# Sequence Changes in a Two-Helix Minibinder against a Bacterial Pyridoxamine 5'-Phosphate Oxidase Family Protein

The target was a bacterial protein of the pyridoxamine 5'-phosphate oxidase family; the sequence used may be one domain of it.

Target sequence: MRGLIENKRVELPKEEALQLLQAGKVAHVATVDEDGYPYVIPFVYIHDGGKKLYLHIGNIRESHFWSNIKSNPKVSIEVSEMGDLHPGKKYACQSALVYTSVVLFGQVKHITDDSMKEWFFDRLLEKYGDPNWEFEKKGYPILPKIELFEVDIENITGKENLGMYH

The site combined a helix carrying E16, Q19 and Q22, strand residues including E81, D84, H86 and T100, a second helix with R123, E126 and K127, and loops contributing I46, P87, P131 and L162. It was rich in acidic side chains, with small greasy patches between them.

The binder was a 68-residue minibinder.

Starting design: MSERLAFRRQVLLSALKFHLRRLERLIELFFSDGVTPQERRLVLRDIRRAIRKIRRTRRELAAVERRM

The two are predicted to dock like this:
């Protein structure tokens, strides 16, 4: 039974976990509702390279996410890069998925400052957009229509599985 | 202005560092004792994927640096 338990998981140095967090594209953000149920949805996000991570939602009325953080500001966030399943040497149950993942815990606060919203959208275009895109910049007419959130990162861990038995 | 590209450059550098370190570990695994020929073929596929990500990241980084 040693092969079934002994995965080739490696805890990543914090530095590498932060590198995946900054470079990753989708964050899965978990919140808890008033009844104690978890709620998980995907976000694009901006990580500042340090202890802050930024999320936004449209202000198309109060979302489940926003209701949750108003009652409980604690979140857990996952970012991962997935690969293929490697078959086990002898048994199917020895098979291992290739992945690298980062999990963080933190607390969320609502940011109302318009200059921070402008900063966020500039960073979003830099991270997810194309530097060849050209826009007439007369302002940000959608700022009243979005809500910005800052996550203060309290703990971050990274793990990697290369999909091999050893 | 070059400040508009500084964050994009930072993101690309983080991605490059991450993939380079991943490649290093894959190469160590490829040559480690006890790896079967089948496992070596799977690791080689993962190495090729890591190299493709590095090449893409370098191209995007070069494009950013030309505009700065």
């Amino acid at each position: 039974m040693r092969g079934l338990i002994e995965n080739k998981r490696v805890e990543l140095p914090k530095e590498e976990a932060l590198q995946l967090l900054q470079a990753g594209k989708v964050a899965h953000v978990a919140t808890v509702d008033e009844d104690g149920y978890p709620y998980v949805i995907p976000f694009v996000y901006i990580h500042d390279g340090g202890k802050k991570l930024y999320l936004h939602i449209g202000n198309i009325r109060e979302s489940h996410f926003w209701s949750n953080i108003k009652s409980n500001p604690k979140v857990s966030i996952e970012v991962s890069e997935m690969g293929d399943l490697h078959p086990g040497k002898k048994y199917a149950c020895q098979s291992a998925l290739v992945y690298t993942s980062v999990v963080l815990f933190g607390q969320v606060k609502h940011i109302t400052d318009d200059s921070m919203k402008e900063w966020f959208f500039d960073r979003l275009l830099e991270k997810y957009g194309d530097p060849n895109w050209e826009f007439e910049k007369k302002g940000y007419p959608i700022l009243p229509k979005i809500e910005l959130f800052e996550v203060d990162i309290e703990n971050i861990t990274g793990k990697e599985n290369l999909g091999m038995y050893h | 202005m070059s400040e508009r590209l500084a964050f994009r450059r930072q993101v690309l550098l983080s991605a490059l560092k991450f993939h380079l370190r991943r490649l290093e570990r894959l190469i160590e695994l490829f040559f480690s004792d006890g790896v079967t020929p089948q496992e070596r073929r799977l690791v080689l596929r993962d190495i090729r994927r890591a190299i493709r990500k590095i090449r893409r990241t370098r191209r995007e980084l070069a494009a950013v640096e030309r505009r700065m």

Helix 1 supplied most of the contacts and helix 2 the remainder. In helix 1, F7 sat against the target's I46, R123 and E126, while R22 and R25 faced its acids. In helix 2, L42, R45 and D46 lay near the target's D84, H86 and P87. All structures and binding outcomes described here came from a structure prediction model; none was measured.

Each design below was compared with the working design, the best found up to that point, which was at first the starting design.

## 1. R8K, F18W and Q38H

In helix 1, R8 hydrogen-bonded through its side chain to the backbone of the target's E126 and G129 and lay against P131, while F18 packed against L20 and T100. Q38, in helix 2, only grazed P87. The design with all three swaps ranked worse, and the working design stayed as it was. K8 lost its contacts with G129 and P131, W18 added contact with E81, and H38 bonded to the backbone of P87. Lysine's smaller polar group may have served the loop less well, but the swaps were not separated.

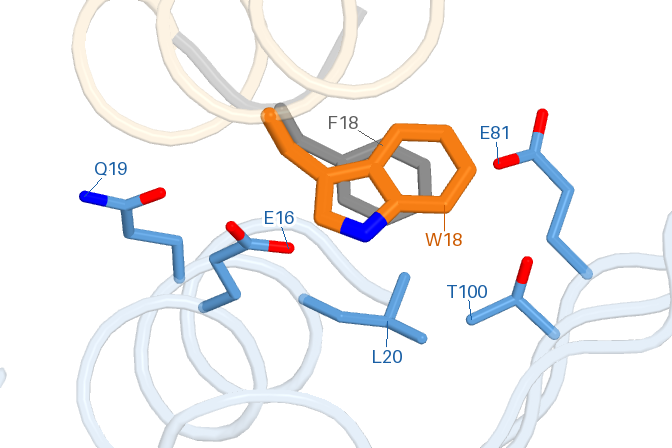
F18W, with the old side chain in gray, the new one in orange and target residues E16, Q19, L20, E81 and T100 in blue. In every panel, a dashed line is a polar contact in that particular model; the discussion ignores those that don't recur across predictions.

## 2. L42N

L42, in helix 2, rested on the target's H86 and P87. Swapping it for asparagine was predicted to leave binding about unchanged, and the swap was not carried forward. N42 kept H86 but lost P87. The spot probably tolerated a polar side chain because its surroundings were themselves partly polar.

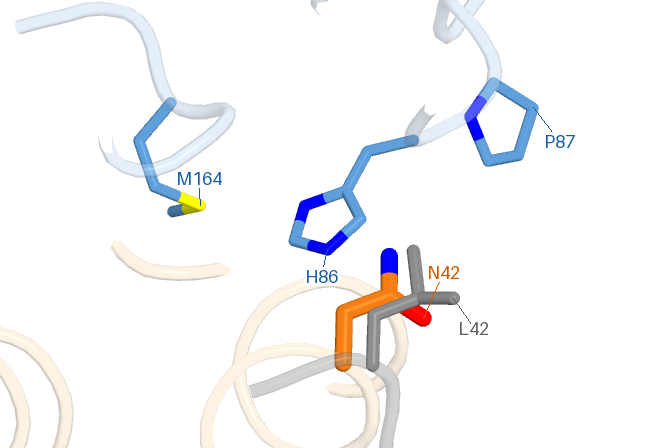
L42N beside target residues H86, P87 and M164.

## 3. F18W

This design made the helix 1 swap alone, replacing the phenylalanine that lay on the target's L20 and T100. It was predicted to weaken binding, so F18 was retained. W18 reached E81 as well, but the salt bridge between the binder's R22 and E81 disappeared. The larger ring may have gained surface at the expense of a charge pair.

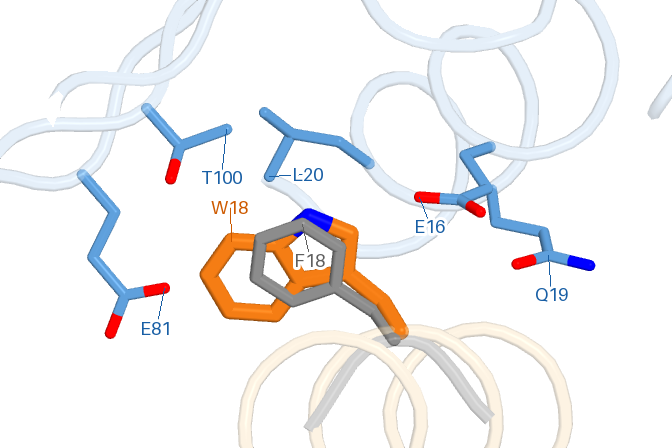
F18W on its own, with target residues E16, Q19, L20, E81 and T100.

## 4. M1R, L20R and L42N

Neither M1, at the start of the chain, nor L20, in helix 1, had a steady contact with the target; L42 again covered H86 and P87. Predicted affinity was essentially level with that of the working design, which was kept. R1 and R20 found no steady partner either, and N42 again held only H86. Positions 1 and 20 probably mattered little because they did not engage the target.

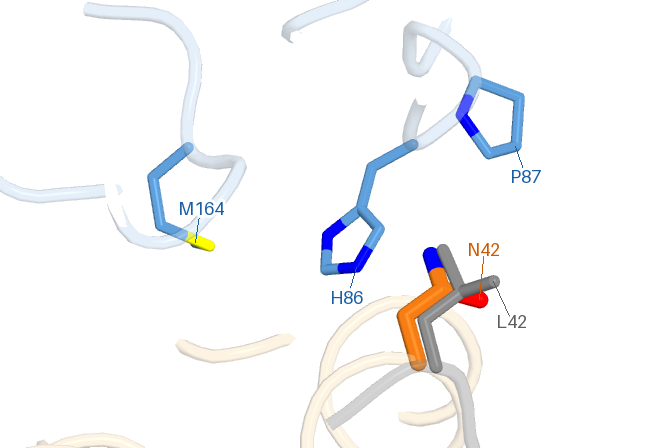
L42N, from the design that also carried M1R and L20R, near target residues H86, P87 and M164.

## 5. E3Y, F7M and Q10M

All three residues lay in the first turns of helix 1. E3 was only marginally in contact with the target's E126, F7 packed against I46, R123 and E126, and Q10 hydrogen-bonded to Q22. The design ranked far worse and was dropped. The binder was no longer placed with confidence, so its new contacts could not be read. Loss of the aromatic ring at position 7 is a plausible cause, though the three swaps came together.

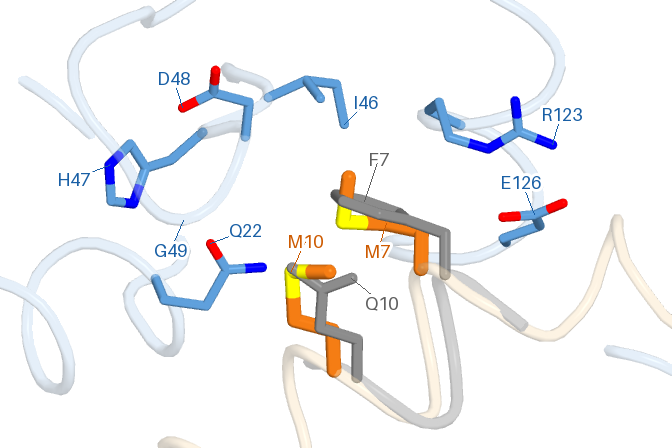
F7M and Q10M, with target residues Q22, I46, H47, D48, G49, R123 and E126.

## 6. F7E, R22H and L42I

Here F7 again gave up its place against the target's I46, R123 and E126. R22 had paired with E81 and E160 and bonded to T100, and L42 had covered H86 and P87. The design was predicted to impair binding severely, and none of its swaps was kept. The binder shifted on the target: E7 bonded to W119, H22 held only E160, and I42 kept both of its neighbors. An acid at position 7 would be expected to suit E126 poorly, which may have contributed.

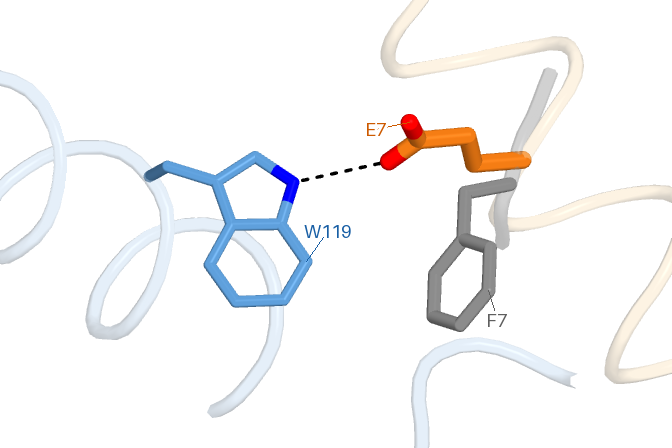
F7E, with the old binder laid onto the new pose and target residue W119 shown.

## 7. L5D, R21K and R25Y

In helix 1, L5 lightly met the target's E126 and P131, R21 formed salt bridges with E15 and E16, and R25 did so with E16 and E160. Predicted affinity decreased, leaving the working design in place. D5 kept a faint contact with E126, K21 lay on E16 without a salt bridge, and Y25 turned to R9 and L162. Tyrosine could not replace arginine's positive charge between two acids, a likely but not isolated cost.

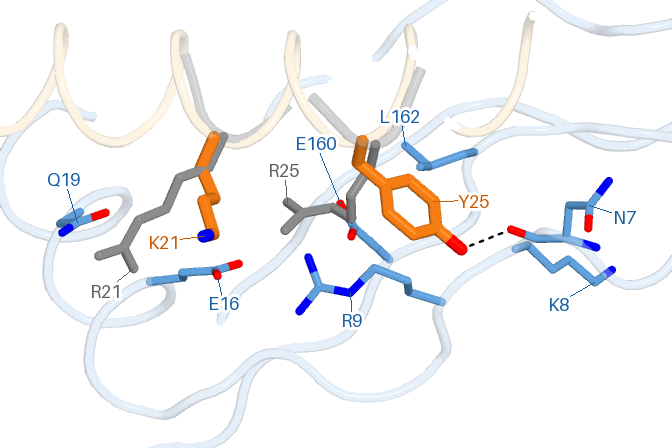
R25Y and R21K, with target residues N7, K8, R9, E16, Q19, E160 and L162.

## 8. L29M, L42N and D46L

L29, near the end of helix 1, packed against the target's L162 and M164. In helix 2, L42 touched H86 and P87, and D46 hydrogen-bonded to H86. The combination ranked worse and was set aside. M29 kept both of its contacts and N42 kept H86, whereas L46 gave up its hydrogen bond and lay on V98 and L162. Losing a polar group beside H86 may have been the main cost, since L42N alone had changed little.

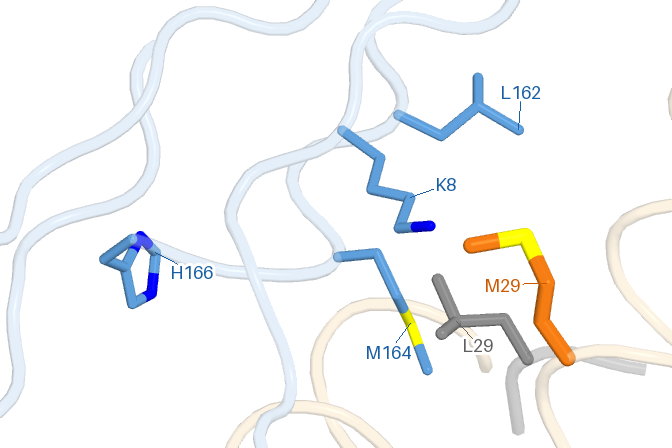
L29M, with target residues K8, L162, M164 and H166.

## 9. V11Q

V11, in helix 1, packed against the target's K127. This single swap was predicted to weaken binding, and valine stayed. Q11 turned to Q22 instead. Nearby, the backbone hydrogen bonds from F7 and R8 to E126 were lost, and R4 moved close to R123, a like charge. The longer polar side chain seems to have disturbed how this end of the helix settled.

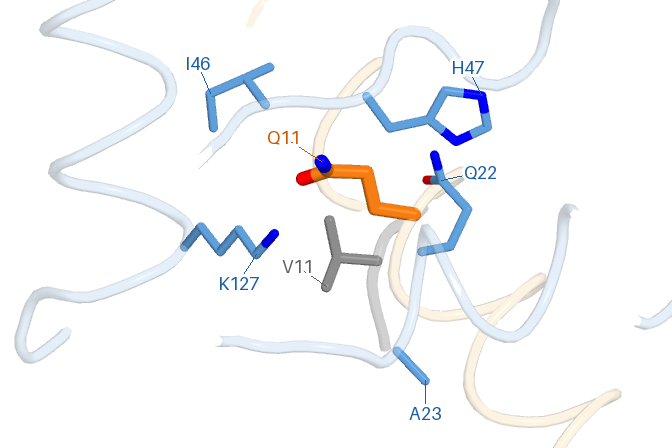
V11Q, with target residues Q22, A23, I46, H47 and K127.

## 10. R22Y, E39D and R67E

R22 formed salt bridges with the target's E81 and E160, and E39 lay against K89 and M164. R67, near the end of helix 2, bonded to N132 and to the backbone of P131. Despite the lost charges, this design ranked about level with the working design, which was retained. Y22 packed against L162, D39 formed a salt bridge with K89, and E67 made no steady contact. The new D39–K89 pair may have offset some of the losses.

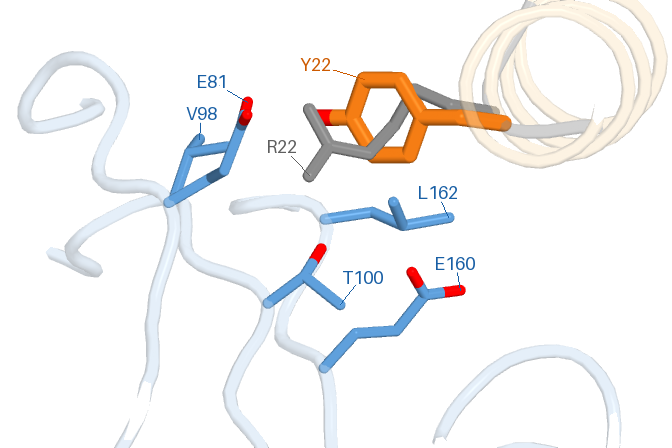
R22Y, with target residues E81, V98, T100, E160 and L162.

## 11. R8K, S14A and F18W

These three helix 1 residues met different parts of the target: R8 the backbone of E126 and G129, S14 the side chains of Q19 and Q22, and F18 the surface of L20 and T100. Together the swaps were predicted to impair binding and were not adopted. K8 kept most of its hydrogen bonds but lost P131, A14 lost its bond to Q22, and W18 again added E81. F18W had ranked worse alone, so it may account for much of the result.

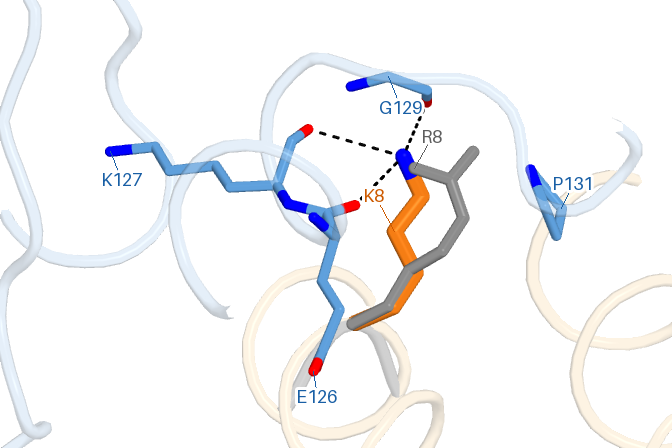
R8K, with target residues E126, K127, G129 and P131.

## 12. R4M, L42V and R45Y

R4, in helix 1, lay near the target's K137, a like charge. In helix 2, L42 covered H86 and P87, and R45 formed a salt bridge with D84. The design ranked worse, so all three original residues remained. M4 only brushed R123 and E126, V42 kept both of its contacts, and Y45 was left with a slight touch on D84. Loss of the positive charge facing D84 may have hurt, though no swap was tested alone.

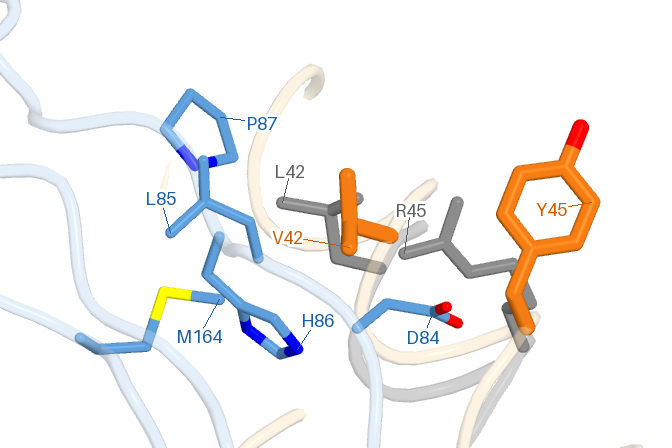
L42V and R45Y, with target residues D84, L85, H86, P87 and M164.

## 13. F18W, H19R and Q38H

F18 packed against the target's L20 and T100, its helix 1 neighbor H19 was only just within reach of E81, and Q38 in helix 2 grazed P87. With these swaps together, binding was predicted to strengthen, and all three entered the working design. W18 touched L20, E81 and T100, R19 formed a salt bridge with E81, and H38 changed little. R22 lost its own pairing with E81, so R19 may have restored the charge match that F18W alone had lacked.

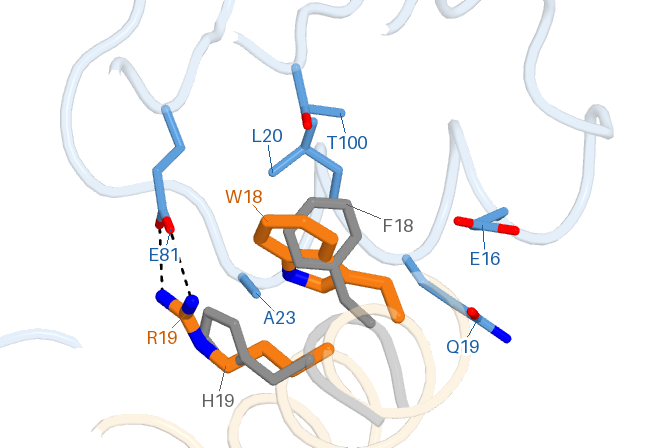
F18W and H19R, with target residues E16, Q19, L20, A23, E81 and T100.

## 14. L5Y, R8K and L42N

In the updated working design, L5 still lightly touched the target's E126 and P131, R8 bonded to the backbone of E126 and G129, and L42 rested on H86 and P87. The three swaps brought no clear change in predicted affinity and were left out. Y5 packed against P131. K8 bonded to the backbone of E126 and K127 but sat near the target's K25, a like charge. N42 kept H86. Y5 may have made up for the P131 contact that K8 lost.

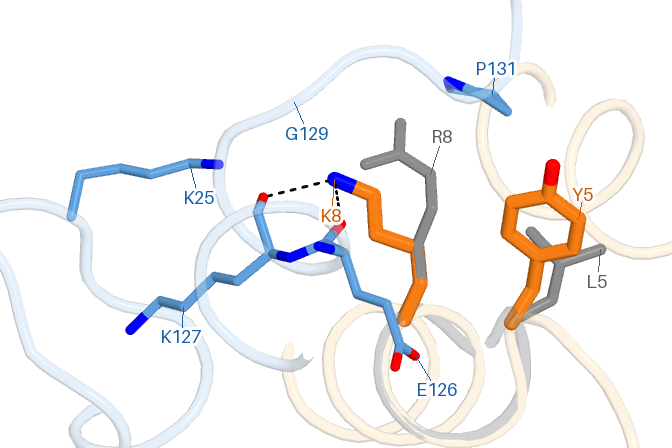
R8K and L5Y, with target residues K25, E126, K127, G129 and P131.

## 15. K17G

K17, in helix 1, lay against the target's Q19. Its replacement by glycine ranked better, and G17 joined the working design. G17 hardly met Q19, but the backbone of W18 now hydrogen-bonded to it, while the bond from Q10 to Q22 was lost. Removing the side chain may have let W18 settle closer. Glycine usually disfavors helices, and the contacts explain the gain only in part.

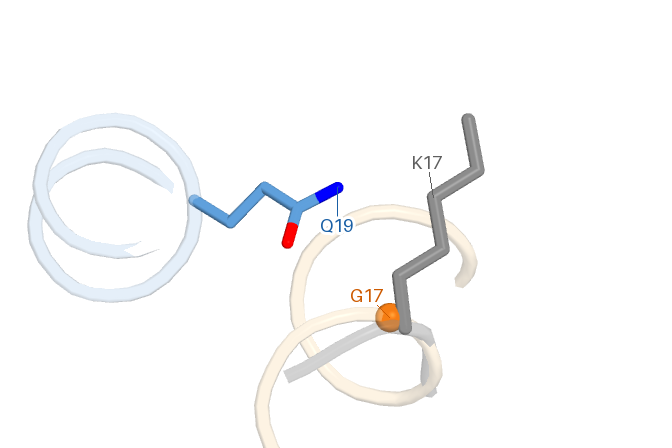
K17G beside target residue Q19.

## 16. R22H, L42N and D46S

R22 now bonded to the target's T100 and formed a salt bridge with E160. In helix 2, L42 covered H86 and P87, and D46 bonded to H86. This combination was predicted to improve binding, and all three swaps were carried forward. H22 kept a hydrogen bond to E160, N42 bonded to H86 through its backbone and to the backbone of P87 through its side chain, and S46 reached both D84 and H86. A neutral, polar side chain probably suited the space beside acidic D84 better than aspartate, though the swaps' shares are unknown.

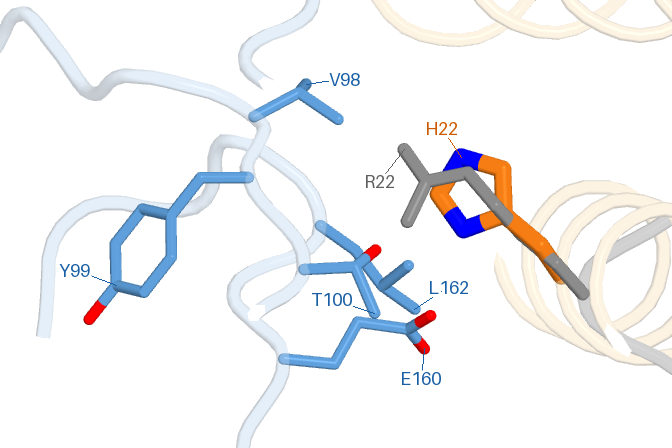
R22H, with target residues V98, Y99, T100, E160 and L162.

## 17. S14A

S14, in helix 1, packed against the target's Q19 and Q22 and hydrogen-bonded to Q22. The alanine swap left the predicted ranking about where it was, and serine was retained. A14 kept the packing but not the hydrogen bond, while Q10 gained a bond to the backbone of D48. That new bond may have balanced the lost one.

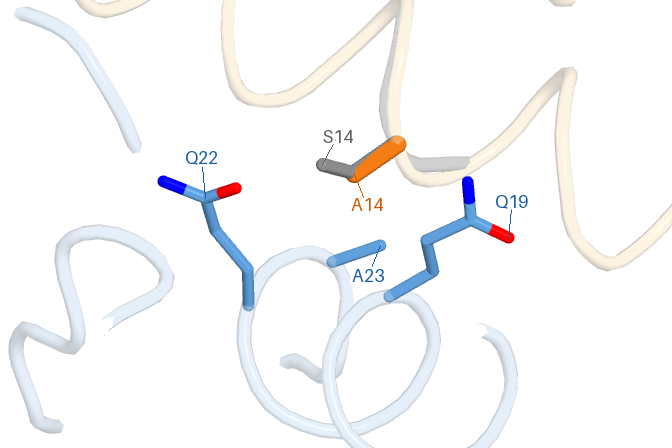
S14A, with target residues Q19, Q22 and A23.

## 18. R8F, R25Y and R49N

R8 bonded to the backbone of the target's E126 and G129, R25 formed salt bridges with E16 and E160, and R49, in helix 2, lay against G83. Predicted affinity decreased greatly, and the working design stood. The binder could not be placed reliably, so no new contacts could be assigned. Removing three positive charges from a binder facing an acid-rich site is a plausible cause, but the swaps cannot be ranked.

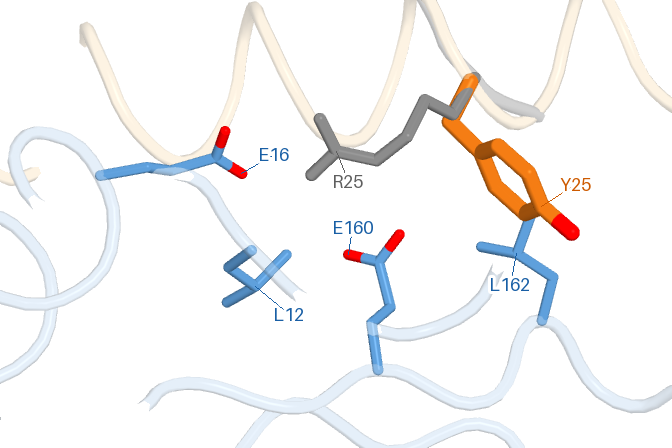
R25Y, with the variant laid onto the earlier design's pose and target residues L12, E16, E160 and L162 shown.

## The final design

The best design overall was the one reached with R22H, L42N and D46S. Relative to the start it carried K17G, F18W, H19R, R22H, Q38H, L42N and D46S. It ranked far better than the starting design, with a confidently predicted interface.

Final design: MSERLAFRRQVLLSALGWRLRHLERLIELFFSDGVTPHERRNVLRSIRRAIRKIRRTRRELAAVERRM

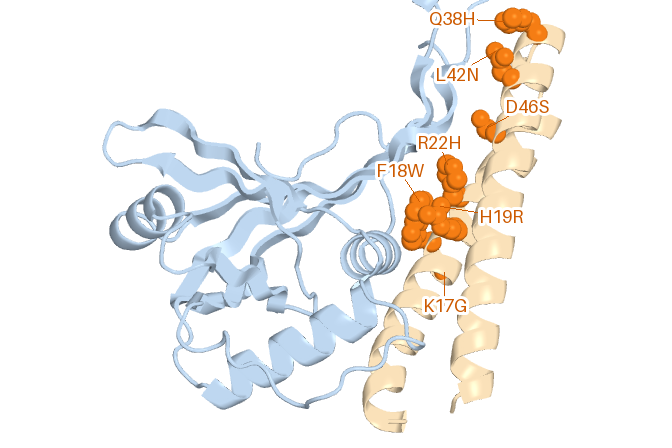
The whole final complex, with the target in pale blue, the binder in pale orange and the side chains that differ from the start as orange spheres.

## What this target wants from a binder

The predictions favored a helix 1 that combined aromatic or greasy contacts with well-placed positive charge. Position 7 appeared to need an aromatic side chain against the target's I46, R123 and E126: both designs that lost it ranked far worse, though each carried other swaps. Position 11 favored a small greasy residue over glutamine, a result from a single swap. Tryptophan at 18 paid off only in company that included arginine at 19, which paired with E81; Q38H was also present, so the credit remains shared. Glycine at 17 helped on its own.

Arginine at 25 was favored between E16 and E160, since both designs with tyrosine there fell, again alongside other swaps. Position 8 tolerated lysine in one combination, but arginine remained the choice in the best design. Position 22 was more forgiving, with outcomes that depended on its partners.

In helix 2, asparagine at 42 was neutral alone and belonged to the best combination. Position 46, beside D84 and H86, appeared to favor a small, neutral, polar side chain such as serine over a greasy one. The predictions advise against stripping positive charge from the acid-facing positions, adding an acid near E126, or enlarging a ring without checking which charge pairs it displaces.